# Fitting a minibinder to an FAD-binding domain

A binder at this site faces a mixed surface, with aromatic and aliphatic side chains lying among acidic and basic ones. It has to cover the greasy parts without burying charges that lack a partner. The target is an FAD-binding FR-type domain-containing protein from Burkholderiales, possibly just one domain of it, and the binder has 90 residues. All structures and binding effects here are computed, not measured.

Target sequence: MTDIDQYAVRLLSRTTIAQDTVAFEIERPENFAFEAGQFVSIQLLDFEAPSDGSDDGERMLSIASAPHDQNLTVAVRMRDSAFKKHLAAAPIGAEGLSLGLSPAMGDFVLPEGELQPVVMVAGGIGITPFYSMLRDLQQRVANGQAVPAVTLLYGNRSLELAAWRDELNALVSSVPSLRVVHVISEETVANPVARSGFIDAQLIQDEVQDWMGSRYFIVGPTAMVAALQDCLDTCGVPPEQVTIEFFAGY

Starting binder: GKEELKEKLREAMKIFVEKGGRGNLEEKLFMREVMKEFQQKAEDPKKLNKVIARKVKEKKVDPDNPLGMFKIMLEAMAELGELELIDLPI

Predicted structure:
């Protein structure tokens, strides 16, 4: 195998965007191209790796910013890892920490030119590729382009864990064919703020008009992905209509 | 098919063992893709993914770290008796 080239980029900012959840804005290299839904590798430079081999200072993270944005945004659930501690303490701005950034990678992207209805199912920080996609669709609508109908089913344990909740709700005003449904599993919430429970077959059938004919994009904790695969299969949704991205975090 | 997926796992495990649980970006990408494929195409993906989720929580593994997650997947497969069916070097 050959090594993949890296850019050297600056950490520009960090912002707490939900409970235990931080968005990092990083410098976008000149001519850096990506499609919404793709991910990058971020390498800490000058990182003193723990001697037990537990953390090599590199992570693969979905790009949460849109392809038209000036800078790149990634977001993480904060954990007590050396990588995340390093980013949390690092200098930001024009003299911010220098990072290694890979080219954009991955094939978890919306098909070009297709107007088949789309269901996005996000669990926790699995929202990141979808936020990029929805912001890209917003730009396409602003440019007079046709976009598919989208239903986002966004599952979190609590409202406080829902990254970009207000931003997602606001996107409904600018993307006319977008619906956002928050589903909260570990507390009781009042409609219409959110639905209580888990994302299951009944919720999908209640919220999605042409659920059998829709394309499904699923990112979230492995238990959620497994349950949804089973649910959609049992309901008769063809597997070629279901696309999954690897994501193990909460 | 299934036999091709098992060969990919053997290759990924060989790299993981030879590198002492490390790897360059391309090796990590390969491990990531193998994990993704097994999470979808394993004999019982729902059961495998539930064991993975439990182990991530118990061991406080950073799920954004593909090497740590690859180790967790191997442990989950071993607990379920699936790893021994692949005839891997230990």
């Amino acid at each position: 195998m050959t090594d993949i080239d890296q850019y050297a980029v600056r950490l520009l900012s960090r912002t707490t965007i939900a409970q235990d959840t931080v968005a990092f804005e990083i410098e976008r290299p000149e001519n850096f191209a990506f499609e919404a839904g793709q991910f990058v590798s971020i390498q800490l430079l000058d990182f003193e790796a723990p001697s037990d081999g537990s953390d090599d200072g590199e992570r693969m993270l979905s790009i949460a910013s849109a392809p038209h944005d000036q800078n790149l945004t990634v977001a993480v659930r904060m954990r007590d890892s050396a990588f995340k501690k390093h980013l949390a303490a690092a200098p930001i701005g024009a003299e911010g920490l220098s990072l290694g950034l890979s080219p954009a990678m991955g094939d978890f992207v919306l098909p070009e030119g297709e107007l088949q209805p789309v269901v996005m199912v996000a669990g926790g920080i699995g929202i990141t590729p979808f936020y990029s996609m929805l912001r890209d669709l917003q730009q396409r609508v602003a440019n007079g382009q046709a976009v598919p109908a989208v239903t986002l089913l966004y599952g979190n344990r609590s409202l406080e864990l829902a990254a970009w909740r207000d931003e997602l709700n606001a996107l409904v005003s600018s993307v006319p064919s977008l619906r956002v449904v928050h589903v909260i599993s570990e507390e009781t919430v009042a409609n219409p703020v959110a639905r209580s429970g888990f994302i299951d077959a009944q919720l999908i059938q209640d919220e999605v008009q042409d659920w059998m004919g829709s394309r499904y994009f699923i990112v979230g904790p492995t238990a959620m992905v497994a349950a949804l695969q089973d649910c959609l299969d049992t309901c008769g949704v063809p597997p070629e209509q279901v696309t999954i991205e690897f994501f193990a975090g909460y | 098919g299934k036999e091709e997926l098992k060969e990919k796992l053997r290759e990924a495990m060989k790299i993981f063992v030879e590198k002492g649980g490390r790897g360059n970006l391309e090796e990590k990408l390969f491990m990531r893709e193998v994990m993704k494929e097994f999470q979808q195409k394993a004999e019982d993906p729902k059961k495998l993914n539930k064991v993975i989720a439990r182990k991530v929580k118990e061991k406080k593994v950073d799920p954004d770290n593909p090497l740590g997650m690859f180790k967790i997947m191997l442990e989950a497969m071993a607990e379920l008796g699936e790893l021994e069916l692949i005839d891997l070097p230990i």

Each step changes the parent sequence, meaning the best design so far. Changes always refer to binder residues.

## F30V/D64Q

Q: Binder F30 has no steady target contact, while loop residue D64 touches target R59 and L61 and forms a salt bridge with K84. Is the predicted effect of F30V/D64Q on affinity enhancing, neutral or detrimental?

A: Detrimental, in the prediction, so the parent stays. V30 makes no steady contact either. Q64 keeps L61 but offers K84 only a hydrogen bond, and binder D62 and P63 lose contacts too. Removing a negative charge beside this basic patch is the likely cost.

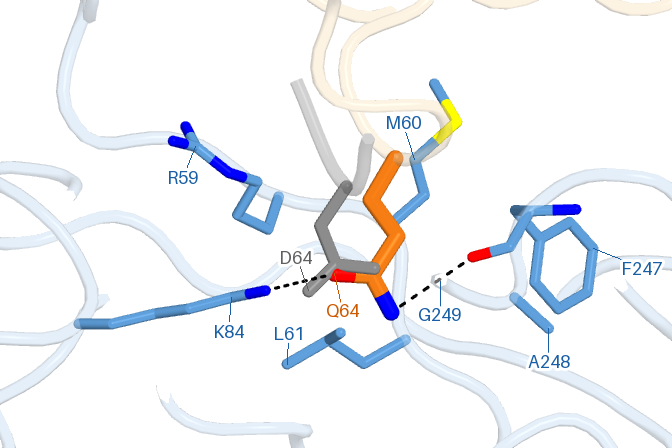
D64Q near target R59, L61 and K84, with the old side chain gray, the new one orange and target residues blue. Each close-up shows one of several predicted models, with close polar atoms joined by dashes; some don't hold up in repeat predictions, and the text doesn't count them.

## E26L/R32V

Q: In helix 2, binder E26 touches target D3, and R32 lies against F39 and M60 while pairing with E245. Imagine a version differing only by E26L/R32V. How would its predicted affinity compare?

A: It comes out comparable, and the parent stays. L26 spreads over target M1, D3 and I4, while V32 touches M60 and F247 without the salt bridge. New nonpolar contact may offset the lost charge pair.

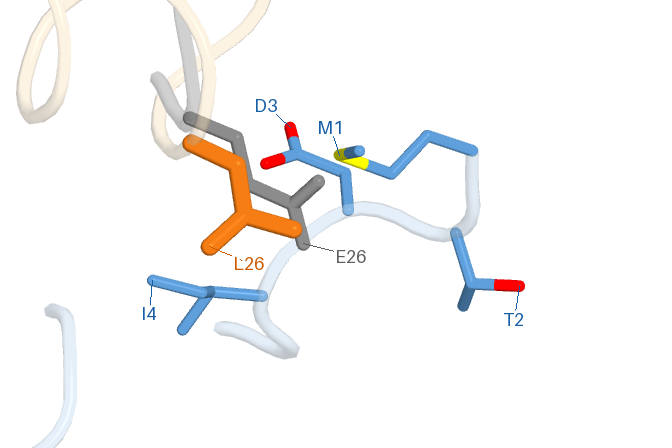
E26L beside target M1, T2, D3 and I4.

## R22E/F30V

Q: Binder loop residue R22 only grazes target G53, and F30 has no steady partner. What's the predicted binding verdict on R22E/F30V?

A: Indifferent: no real change is predicted, and neither change is kept. Neither new residue engages the target. That F30V is tolerated here points toward D64Q as the problem in the first step.

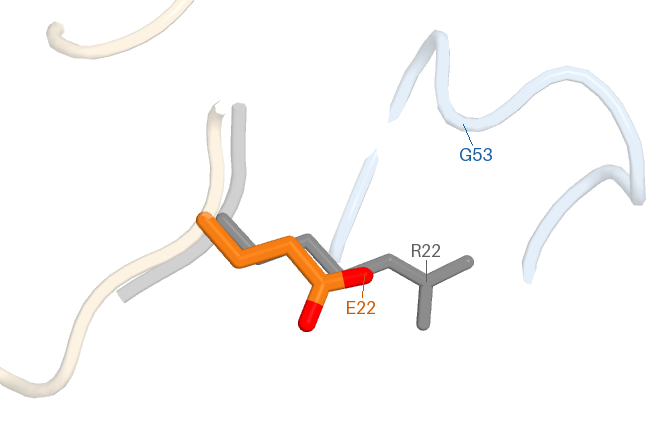
R22E near target G53.

## F30M/K46R

Q: Binder F30 sits outside the interface, while K46 in helix 3 forms a salt bridge with target D230. Would F30M/K46R be a predicted gain or loss for binding?

A: Neither one, by the computation, so the parent stands. M30 finds no steady partner, and R46 preserves the bridge to D230, as suits a swap between positive side chains.

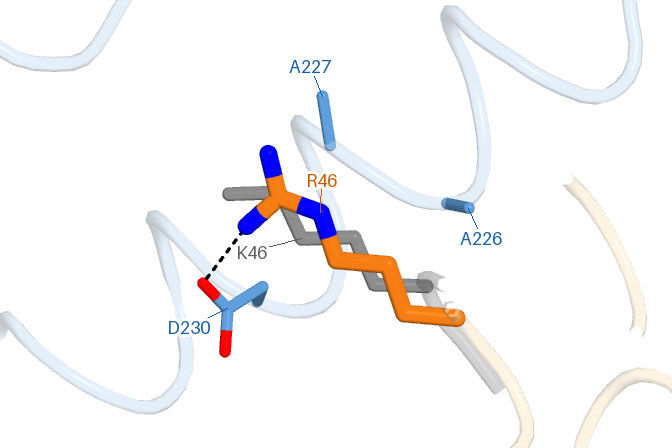
K46R near target A226, A227 and D230.

## Q39I/Q40E

Q: In helix 2, binder Q39 rests against target F246, and Q40 brushes Q229 and I244. Would Q39I/Q40E be expected to mature affinity?

A: No, it erodes predicted affinity sharply and is dropped. I39 still touches F246, and E40 meets I244. The contacts hardly explain so large a fall, though a carboxylate against a nonpolar side chain and a β-branched residue in the helix could both contribute.

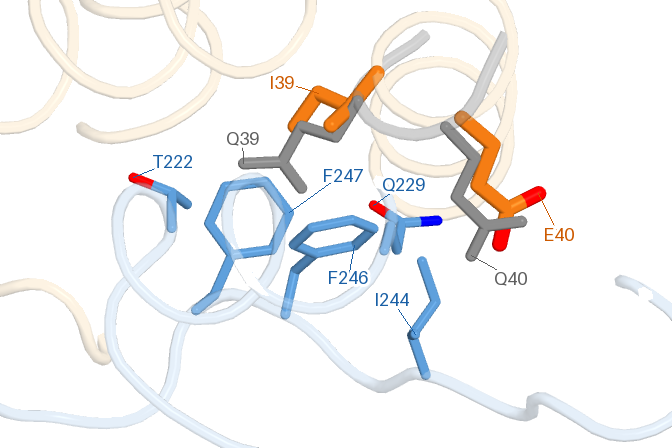
Q39I/Q40E near target T222, Q229, I244 and F246.

## L25F/D64F

Q: Binder L25 in helix 2 touches target I4 and S41, and D64 contacts R59 and L61 while pairing with K84. What is the predicted binding consequence of L25F/D64F?

A: Decline, and a steep one in the model, so the parent stays. F25 touches target T2, S41 and S102. F64 reaches I125 and F247 and adds a backbone hydrogen bond with M60, but the K84 salt bridge disappears. As with D64Q, binder D62 also loses its hydrogen bond to target S81. Extra nonpolar contact seems a poor replacement for this polar network, although L25F may share the blame.

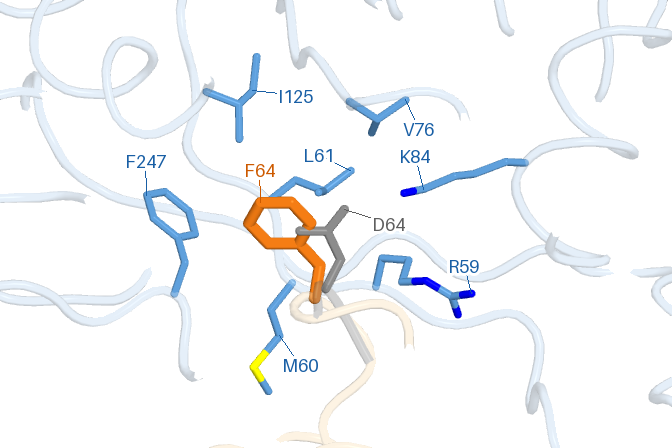
D64F among target R59, M60, L61, K84, I125 and F247.

## I15V/E26Q

Q: Binder I15 in helix 1 has no steady target contact, and E26 touches target D3. How would you classify the predicted effect of I15V/E26Q on affinity?

A: Neutral, as modelled, and the parent is retained. V15 stays out of the interface. Q26 touches target M1 and makes a backbone hydrogen bond with D3, so the charge at position 26 appears dispensable.

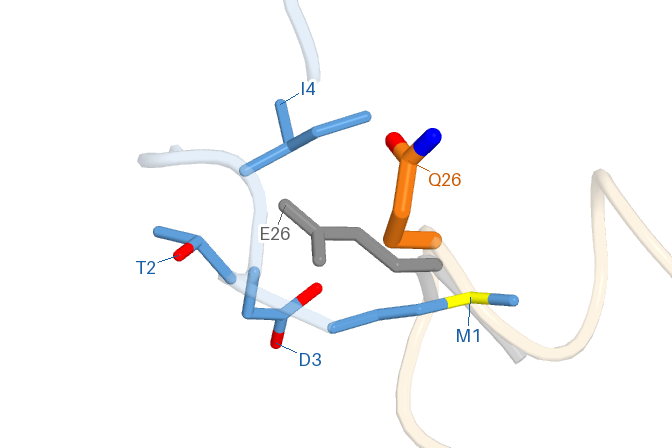
E26Q beside target M1, T2, D3 and I4.

## E26I/P45A

Q: Binder E26 touches target D3, while P45 in helix 3 has no steady partner. How would a version carrying E26I/P45A compare in predicted affinity?

A: Predicted affinity is roughly unchanged, and the parent stays. I26 lies along target M1 through I4, and A45 makes no steady contact. The target's N-terminus may be too mobile to reward extra contact, which would fit the leucine and glutamine results too.

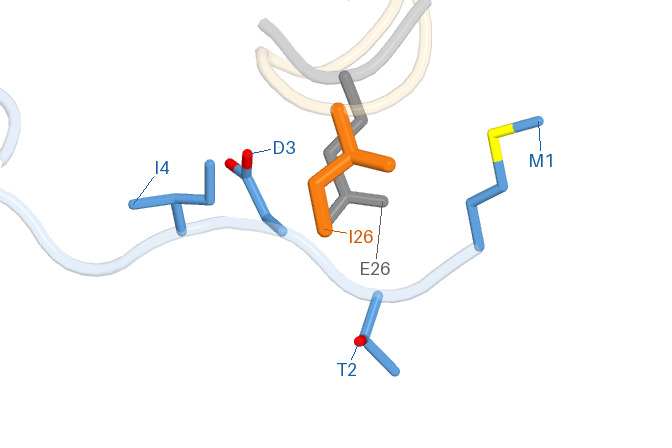
E26I along target M1, T2, D3 and I4.

## P45R/K46L

Q: Binder P45 does not engage the target, and its neighbor K46 pairs with target D230. What's the predicted verdict on P45R/K46L?

A: Favorable: stronger binding is predicted, and this becomes the parent sequence. R45 touches target Q229 and forms salt bridges with both D230 and D233, while L46 settles against A226 and A227. The pair probably suits this target helix by putting charge opposite its acids and a nonpolar side chain over its alanines. Neither change is tested alone.

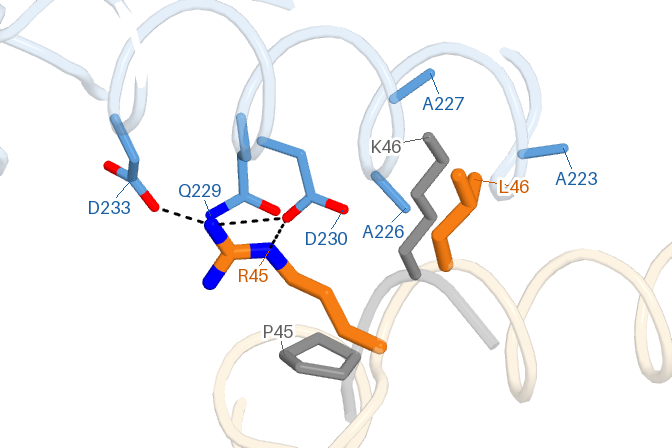
P45R/K46L facing target A226, A227, Q229, D230 and D233.

## L25P/Q40E

Q: Binder L25 touches target I4 and S41, and Q40 now rests against I244 and F246. Would L25P/Q40E be a gain or a loss for predicted binding?

A: A predicted loss, so both changes are discarded. P25 only skims target E58, M60, S102 and M105, and E40 keeps I244 but not F246. Leucine may fit here better than either proline or phenylalanine. Q40E also appears in an earlier decline, however, so the cause remains open.

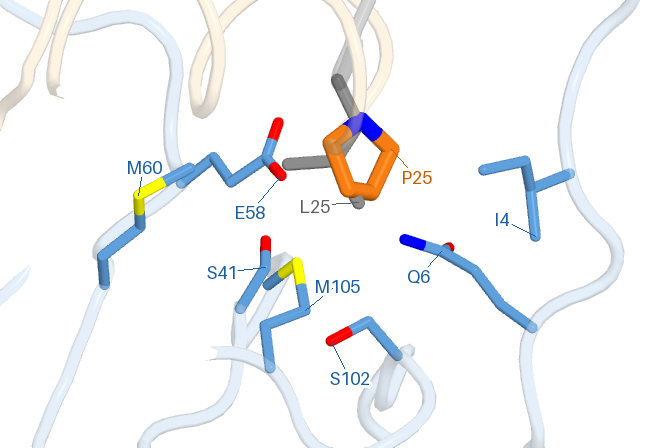
L25P near target I4, S41, E58, M60, S102 and M105.

## Q39M/V51A

Q: Binder Q39 touches target F246, and V51 in helix 3 has no steady target contact. Would Q39M/V51A count as affinity-maturing in the model?

A: Yes, it matures predicted affinity, and both changes carry forward. M39 keeps F246 and adds target T222, while A51 stays out of contact. A flexible, unbranched nonpolar chain may span these residues in a way isoleucine does not, though V51A could contribute indirectly.

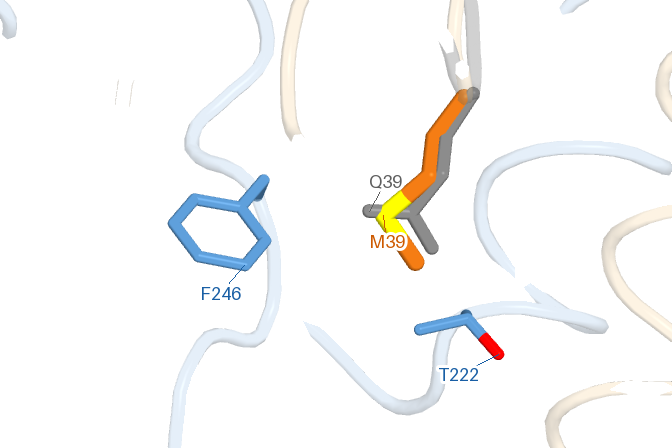
Q39M beside target T222 and F246.

## N65Y/L67K

Q: Binder loop residue N65 hydrogen-bonds to the backbone of target S54 and touches R59, while L67 in helix 4 rests against D56. What verdict describes the predicted binding consequence of N65Y/L67K?

A: Decline, according to the prediction, and the parent stays. Y65 lies along target S54, D55, D56 and R59, hydrogen-bonding to the G53 backbone instead. K67 finds no steady partner despite the acids nearby. The lost leucine contact or the bulkier ring could be responsible.

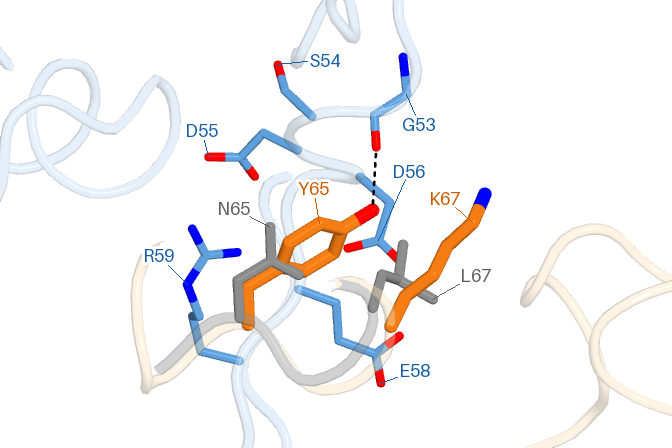
N65Y/L67K near target G53, S54, D55, D56 and R59.

## M39Y/R45N

Q: Binder M39 touches target T222 and F246, and R45 contacts A226 and Q229 while bridging to D230 and D233. Is M39Y/R45N predicted to be enhancing, neutral or detrimental?

A: Strongly detrimental in the model, so it is set aside. Y39 keeps both contacts and adds target I244 and a backbone hydrogen bond with Q229. N45 has no steady contact, and binder L46 loses target A227. The missing salt bridges are a likely cause, though the larger ring may also disturb the fit.

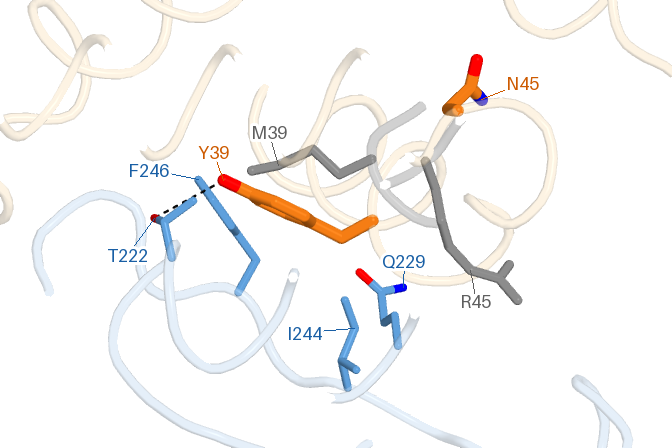
M39Y/R45N near target T222, Q229, I244 and F246, with the old binder laid onto the new pose.

## L46K/N65D

Q: Binder L46 covers target A226 and A227, and N65 contacts R59 and the S54 backbone. How would a version differing only by L46K/N65D compare in predicted affinity?

A: Lower affinity is predicted, and the parent stands. K46 leaves the alanines and only grazes target D230, perhaps because binder R45 already claims that acid. D65 still touches R59 but loses the S54 bond, plausibly because aspartate lacks asparagine's side-chain donor. Either loss could matter.

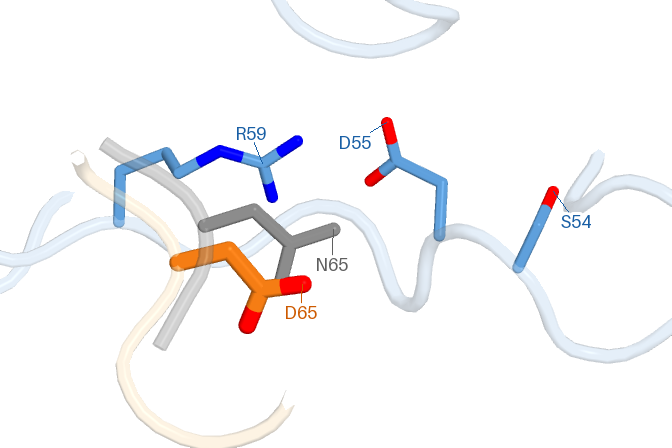
N65D near target S54, D55 and R59.

## K28Y/N65L

Q: Binder K28 in helix 2 forms salt bridges with target D56 and E58, and N65 contacts R59 and the S54 backbone. What's the predicted binding verdict on K28Y/N65L?

A: Unfavorable: much weaker binding is predicted, and the parent stays. The binder cannot be placed reliably, so its new contacts are unknown. Tyrosine cannot form salt bridges and leucine's side chain cannot hydrogen-bond, so two polar anchors may be lost at once.

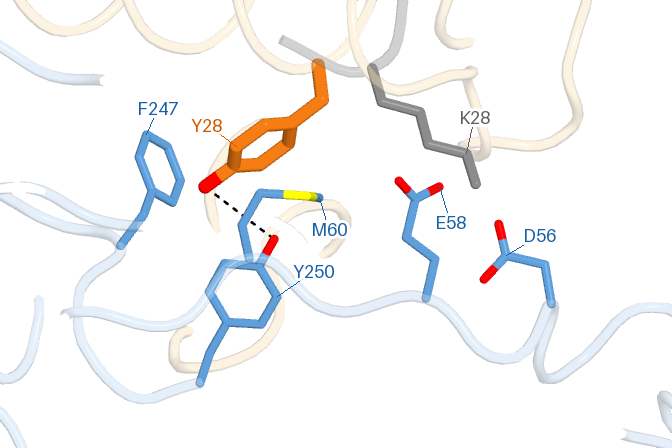
K28Y in an uncertain pose near target D56, E58, M60, F247 and Y250.

## P66I/I72V

Q: In helix 4, binder P66 only brushes target E58, and I72 has no steady target contact. Would P66I/I72V be a predicted gain or loss for binding?

A: A predicted gain, and both changes are kept. I66 reaches target F247, while V72 stays out of the interface. Nonpolar contact with that ring is the likeliest reason, though an internal effect of I72V cannot be excluded.

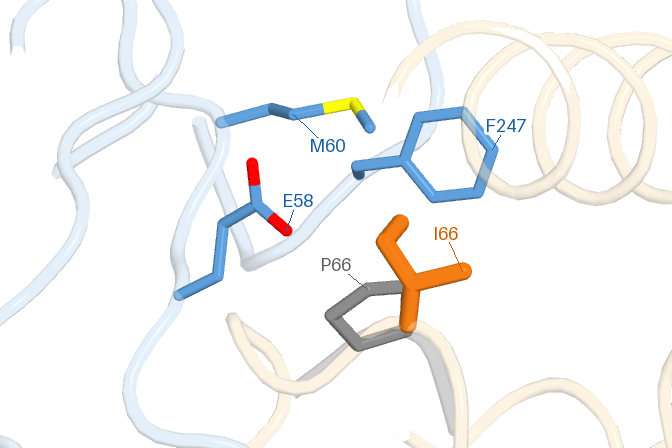
P66I near target E58, M60 and F247.

## The resulting design

The best design overall carries Q39M/P45R/K46L/V51A/P66I/I72V. Its predicted binding is far better than the starting binder's, and its interface is modelled with confidence.

Final binder: GKEELKEKLREAMKIFVEKGGRGNLEEKLFMREVMKEFMQKAEDRLKLNKAIARKVKEKKVDPDNILGMFKVMLEAMAELGELELIDLPI

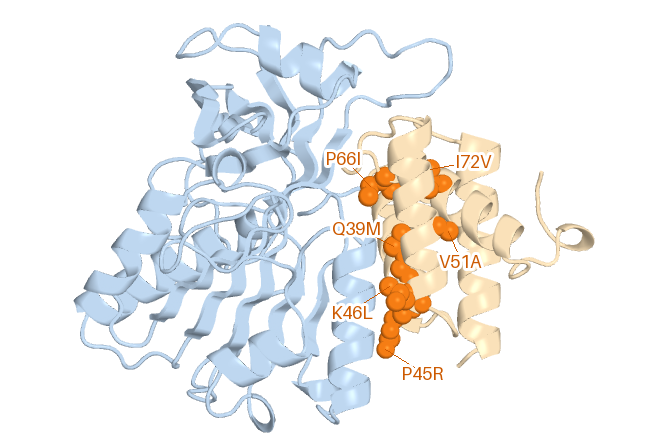
The whole final complex, with the target pale blue, the binder pale orange and the side chains that differ from the start shown as orange spheres.

## What this target wants

The predictions favor nonpolar contact supported by well-placed charges. Binder L25 and L29 cover target M105, with L29 also reaching F39 and M60. Binder M39 meets target T222 and F246, M35 and I66 meet F247, and L46 covers A226 and A227.

Positive side chains belong opposite the target's acids: binder R45 at D230 and D233, K28 at D56 and E58, and R32 and K36 at E245, although a variant without R32 holds level. In the binder's loop, acidic D62 and D64 face the target's basic patch around R59 and K84, and N65 bonds to the S54 backbone.

The predictions discourage removing the charges at binder positions 28, 45 and 64, replacing L25 or N65, or putting glutamate at 40 or isoleucine or tyrosine at 39. Each warning rests on paired changes. Binder positions 22, 26 and 30 look tolerant, with no predicted benefit from the changes tried.